Designing a nanobody against an ArsR/SmtB family transcription factor

This site on an ArsR/SmtB family transcription factor from Photobacterium poses a mixed chemical problem. Arginines and acidic side chains lie near small helix residues and exposed phenylalanines, so a binder has to accommodate both kinds of charge while fitting against uncharged surface. All structures and outcomes here are computed: designs are judged by their predicted interfaces, and no affinity is measured.

Target sequence: MNTEQATTLFDSLSSGVRLDAWRLLVKAGFEGKVAGEMAREMDIAPNALSFHLKAMLHAGLVSVEQQGRFQRYRANIPVMMDLIAYLTENCCAGETDTECHPDKLSACCPDNRSKRN

Starting nanobody: QVQLVESGGGLVQAGGSLRLSCAASGADLSFFDMTWFRQAPGKEREFVAAVMAKSGSTTYLPSVKGRFTISRDNAKNTVYLQMSSLKPEDTAVYYCGGSRYVDDDDGDYEEYWGQGTQVTVSS

Numbering is sequential along each chain, with no antibody scheme. At the start, the binder's CDR3 lies across target G36, R40, P46, R69 and F70. Its CDR1 and CDR2 meet target I44, A45 and N47, and its framework aromatics reach target N47, A48 and F51. All mutations are in the binder, and each mutant is made from, and compared with, the best design so far.

1. What happens when D105E, D106N and Y109S are made together in CDR3? Result: The mutant ranks far worse and is set aside. Beforehand, binder D105 grazes target E37 and R40, binder D106 forms a salt bridge with target R69 and rests on F70, and binder Y109 covers target G36 and P46. The mutant cannot be placed reliably on the target. Losing a charge or an aromatic ring could each be costly, but their effects are not separated.

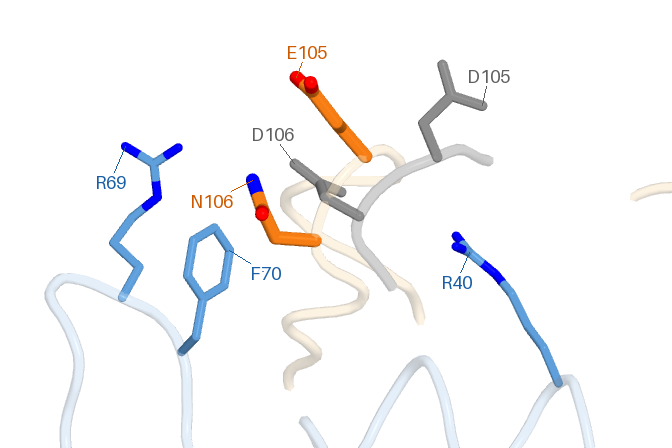
D106N and D105E near target R40, R69 and F70, with old side chains in gray, new ones in orange and target residues in blue. Dashes in these pictures mark polar contacts in a single prediction; the discussion ignores those that don't recur across predictions.

2. What does D104E, in CDR3, do on its own? Result: The modelled interface improves, and D104E is carried forward. Position 104 keeps its backbone hydrogen bond to target R40 and now also packs against that arginine, although binder D103 loses its own backbone bond to it. Glutamate offers the same charge on a longer arm, which probably helps it lie along the arginine.

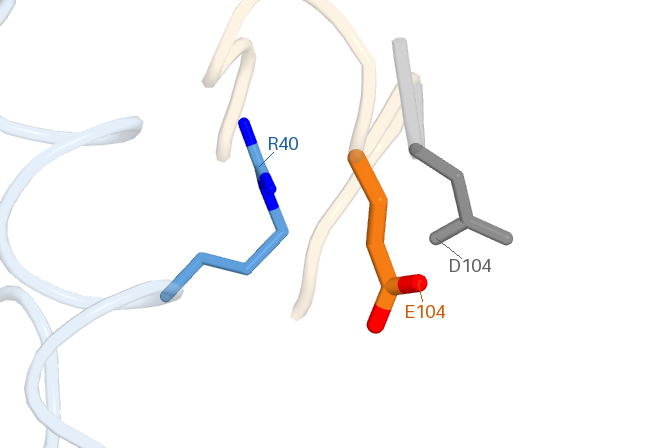
D104E beside target R40.

3. How does CDR3 respond to S99W, D106V and G107Y? Result: The mutant ranks far worse and is dropped. In the best design so far, binder S99 sits against target P46, binder D106 against target F70, and binder G107 just brushes target G36, E37 and F70. No dependable pose emerges afterwards. Large rings replacing small residues may crowd the loop, though no single mutation can be blamed.

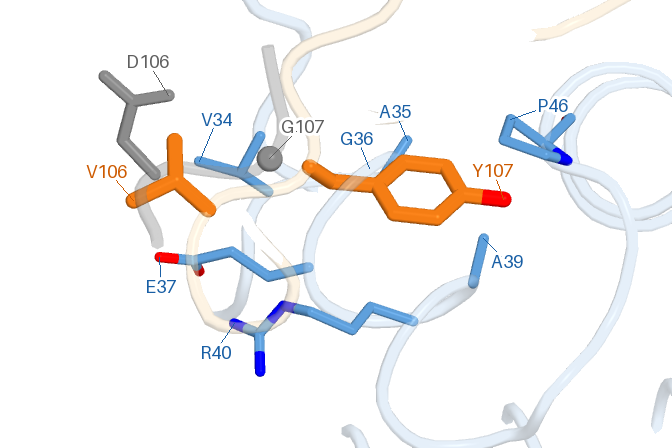
G107Y and D106V, laid onto the earlier design's pose, near target G36, E37, R40 and P46.

4. What follows from S55A in CDR2 with D108N in CDR3? Result: The pair is predicted to weaken binding, so neither stays. Binder N108 still lies against target R69 and F70, but the neutral amide lacks the aspartate's salt bridge to R69, a plausible cause. Position 55 also loses its light touch on target D43, as binder M52 loses its packing there, while binder S99 gains contact with target N47.

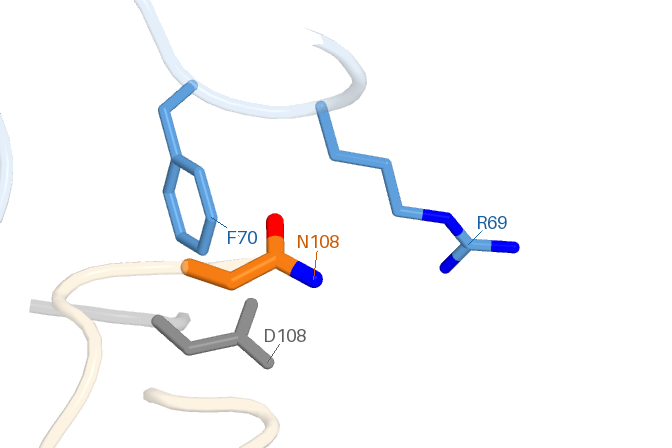
D108N beside target R69 and F70.

5. How do T35W in CDR1 and D105Q in CDR3 fare? Result: The modelled interface deteriorates sharply, and both are discarded. Position 105 only skims target E37 and R40 either way. At 35, tryptophan presses on target N47 without threonine's hydrogen bond. Despite some new contacts, binder S99 and Y101 leave target P46, and binder F37 shifts from target F51 to N47. The bulky ring may be displacing the binder.

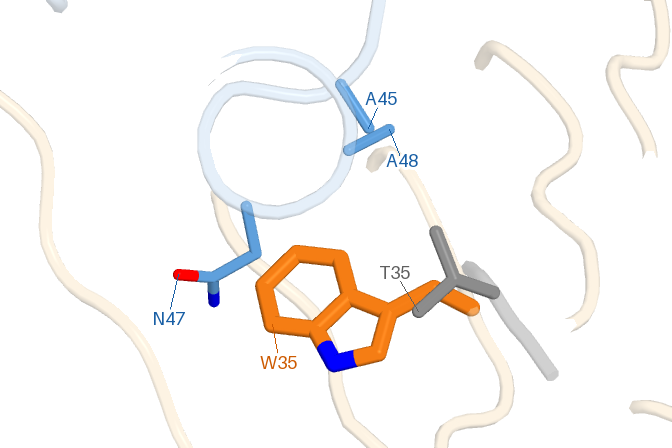
T35W near target A45, N47 and A48.

6. What comes of exchanging acids in CDR3, with D106E and E111D? Result: The ranking is about the same, and the best design so far stands. Position 106 goes from packing on target F70 to glancing contact with target V34, E37 and F70, while position 111 stays against target N47. Both charges are preserved, and side-chain length seems to matter little in this pairing.

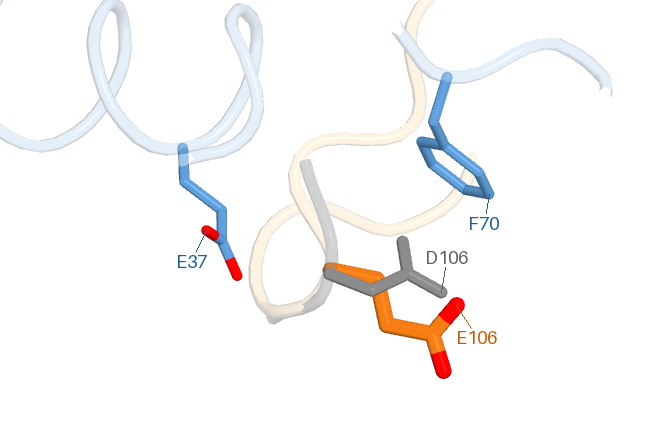
D106E near target E37 and F70.

7. What is the effect of T35H alone? Result: Binding is predicted to weaken greatly, so threonine stays. Histidine keeps a hydrogen bond to target N47 and packs against it. Binder F37 and E111 add contacts with that asparagine too, and binder F47 reaches target F51. These gains do not explain the outcome. Taken with T35W, it suggests that a ring fits poorly here even when it can form a hydrogen bond.

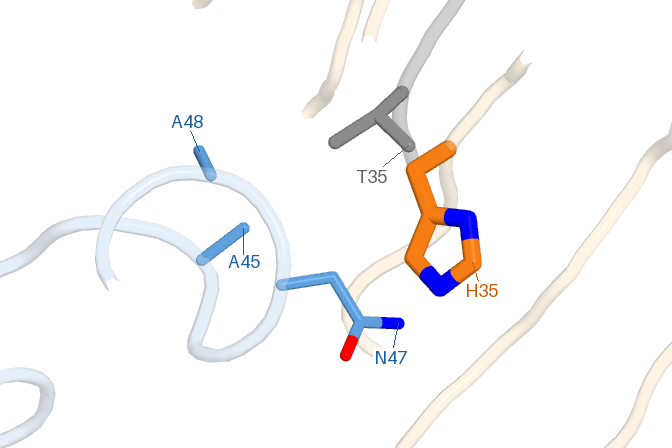
T35H near target A45, N47 and A48.

8. Where do D105S and G107I take CDR3? Result: The mutant ranks worse and is not kept. Binder I107 packs against target E37 and F70, while S105 has no lasting contact. Binder D106 swaps target F70 for a salt bridge with R40, binder E104 loses its backbone bond to that arginine, and the positive binder K54 comes close to it. Replacing a flexible glycine may have reshaped the loop, but the serine could also contribute.

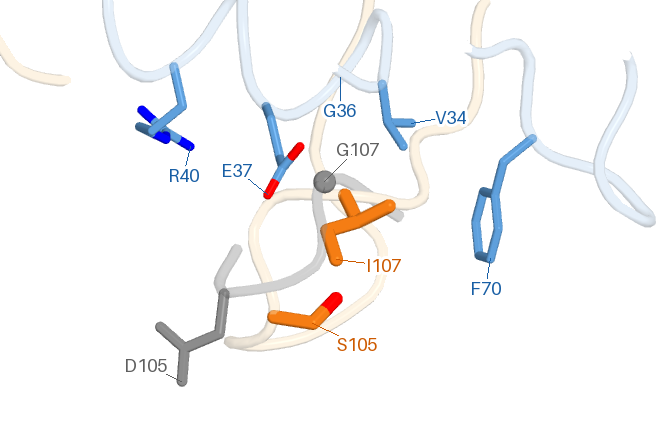
G107I and D105S near target G36, E37, R40 and F70.

9. What do D33V in CDR1 and Y101T and D108T in CDR3 do together? Result: The mutant ranks far worse and is abandoned. It has no trustworthy pose. Originally, binder D33 rests on target A45 and P46, and binder D108 pairs with target R69. Binder Y101 lies over target G36, R40 and P46 and hydrogen bonds to the backbone of G36 and R40. Threonine lacks that reach, but any of these losses could matter.

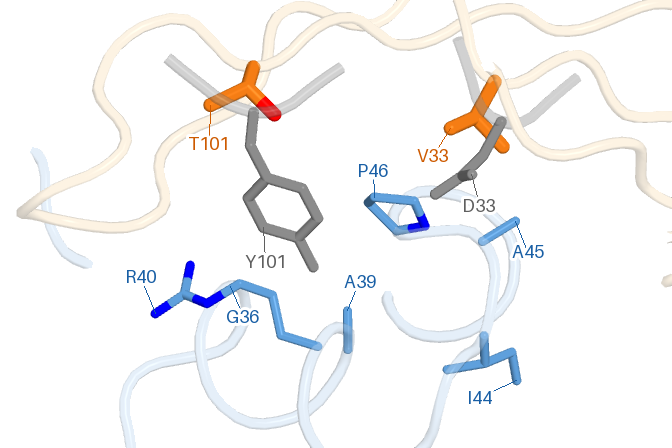
Y101T and D33V near target G36, R40, A45 and P46.

10. How does S55D in CDR2 combine with Y109L in CDR3? Result: The modelled interface deteriorates, and neither is retained. Leucine still covers target G36 and P46, but binder D55 puts a negative charge next to target D43, where repulsion is likely, and binder M52 loses contact with D43. The hydrogen bond from binder T35 to target N47 gives way to backbone bonds from binder G98 and S99. The cost cannot be assigned to either mutation alone.

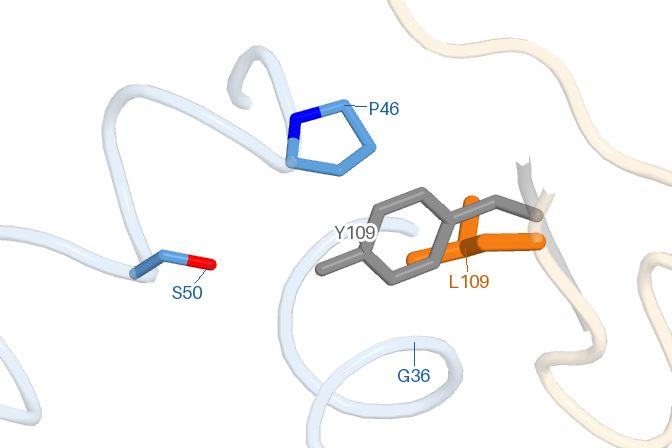
Y109L near target G36, P46 and S50.

11. What does D106E do by itself? Result: The ranking is essentially unchanged, and the mutant is not adopted. Glutamate rests on target F70 as aspartate does, and binder M52 loses its contact with target D43. Either acid appears acceptable at 106.

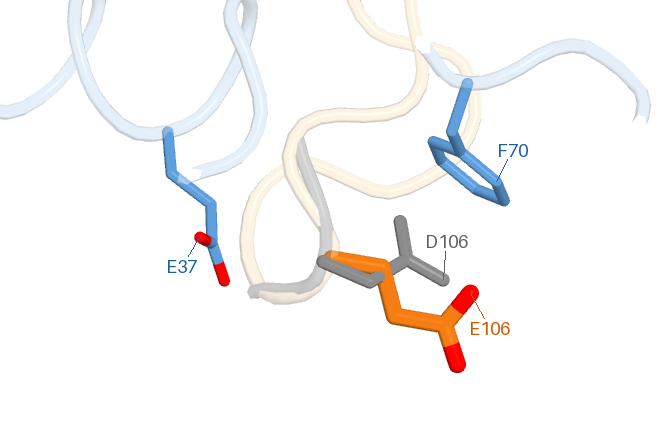
D106E alone, near target E37 and F70.

12. What if D106E is joined by S57K in CDR2 and E110R in CDR3? Result: This combination is predicted to strengthen binding, and all three join D104E in the best design so far. Where serine hardly reaches target D43, binder K57 forms a salt bridge with it and a hydrogen bond to its backbone. Binder E106 stays on target F70. Position 110, previously without a stable contact, now packs against target R69 despite their like charges. Since D106E alone makes little difference, the gain probably involves the other two, with the lysine offering the clearer chemical rationale.

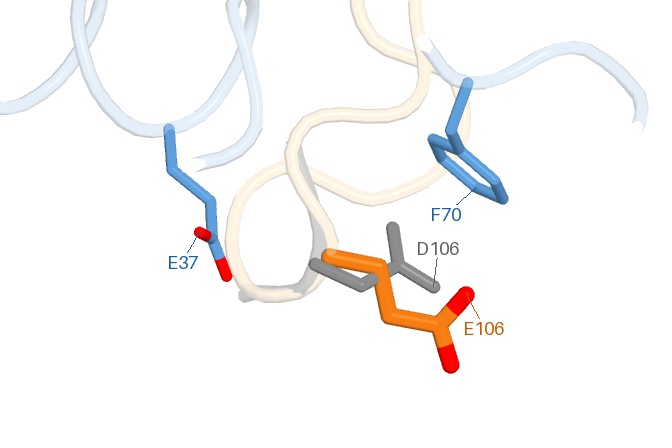
D106E in this triple mutant, near target E37 and F70.

13. How does the binder take D108I alone? Result: It ranks worse, and aspartate stays. Isoleucine maintains contact with target F70 but cannot form the salt bridge to target R69. Binder K57 also loses its bonds to target D43. As with the mutant containing D108N, packing survives while the charge pair disappears, which suggests that the negative charge matters at 108.

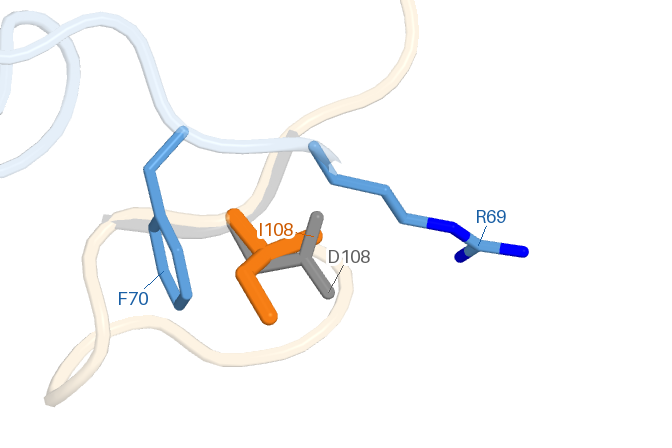
D108I beside target R69 and F70.

14. What is the outcome of T35I in CDR1 with G97N and E104R in CDR3? Result: Predicted binding weakens, and the mutant is set aside. Binder I35 packs on target N47 and A48 without threonine's hydrogen bond, while binder N97 supplies a new one to N47. Binder R104 packs on target R40 and bonds to it through the backbone, but brings like charges together. Binder D33 loses target P46, and binder F37 loses target A48. Both the altered fit around N47 and the charge reversal are possible causes.

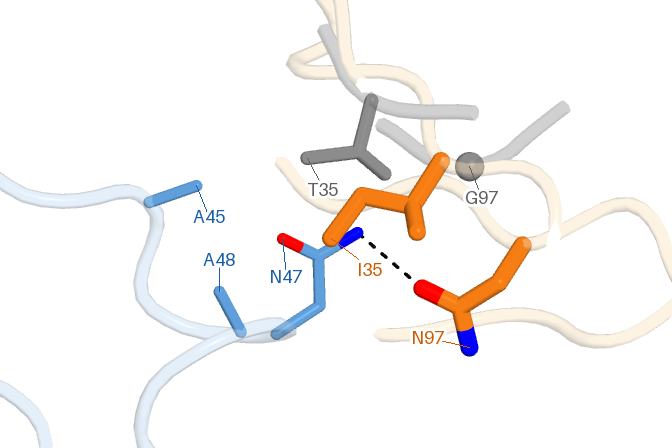
T35I and G97N near target A45, N47 and A48.

15. What changes with E111N in CDR3? Result: The modelled interface holds about level, so the best design so far is unchanged. The shorter, neutral asparagine only grazes target N47, where glutamate packs against it. Neither that packing nor the charge seems important.

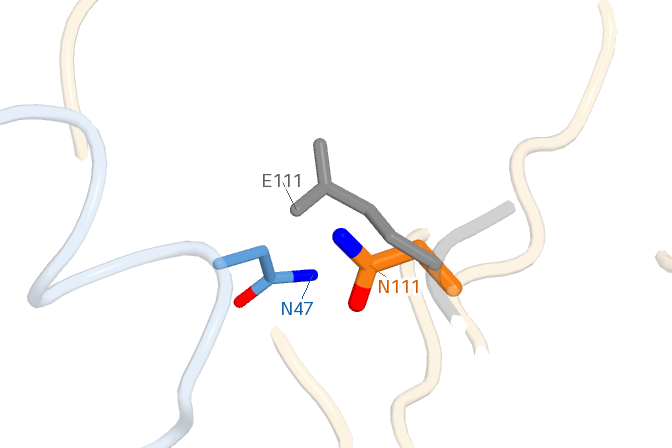
E111N beside target N47.

16. What do M52A in CDR2 and E111D in CDR3 do as a pair? Result: The mutant ranks better, and both are kept. Binder A52 gives up methionine's packing on target I44 and A45 and just touches D43, while binder D111 draws back from target N47. Binder F37 loses target A48 and binder K57 loses its bonds to target D43, but framework E46 and F47 gain contact with target F51. A smaller residue at 52 may let the framework settle onto that ring. Earlier mutants containing changes at 111 make little difference, which points toward M52A without isolating it.

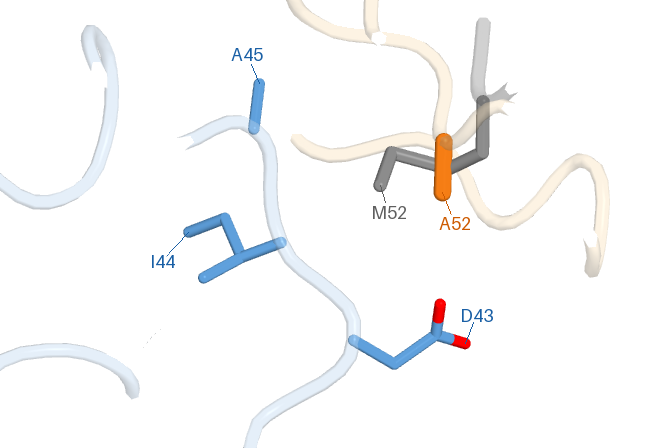
M52A near target D43, I44 and A45.

This last mutant is the best design overall and ranks far better than the start, with a confidently predicted interface. It carries M52A, S57K, D104E, D106E, E110R and E111D.

Final nanobody: QVQLVESGGGLVQAGGSLRLSCAASGADLSFFDMTWFRQAPGKEREFVAAVAAKSGKTTYLPSVKGRFTISRDNAKNTVYLQMSSLKPEDTAVYYCGGSRYVDEDEGDYRDYWGQGTQVTVSS

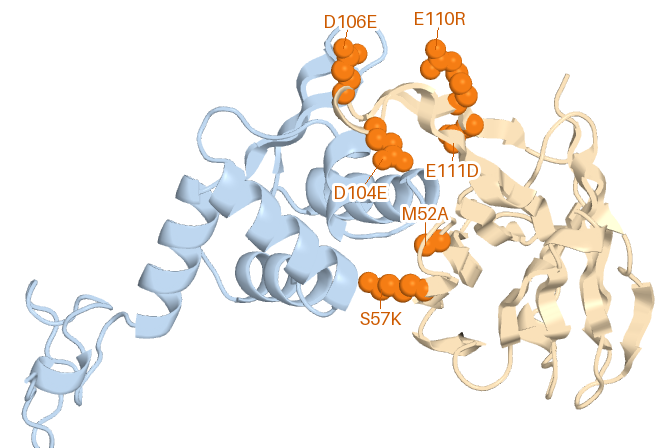
The whole final complex, with the target in pale blue, the binder in pale orange and side chains that differ from the start as orange spheres.

What does this target want from a binder? The predictions favor acids facing its arginines: glutamate at binder 104 for target R40, and aspartate at binder 108 for target R69. They also favor the small, polar threonine at binder 35, hydrogen bonded to target N47. These preferences have support from single mutations.

The final model spreads the rest of the interface over binder Y101 and Y109 on target G36 and P46, binder D33 and S99 around target P46, and framework F37, E46, F47 and W113 across target N47, A48 and F51. Binder S55 hydrogen bonds to target D43. These residues are worth preserving, although none is tested alone. Alanine at binder 52, lysine at 57 and arginine at 110 are favored only in combinations, and the lysine's salt bridge does not persist. Binder 106 accepts either acid, and 111 tolerates an acid or asparagine.

The predictions argue against rings at binder 35 and against removing the charge at 108. More tentatively, they disfavor bulk at binder 99 or 107, much smaller replacements for the CDR3 tyrosines, and an acid at binder 55 facing target D43.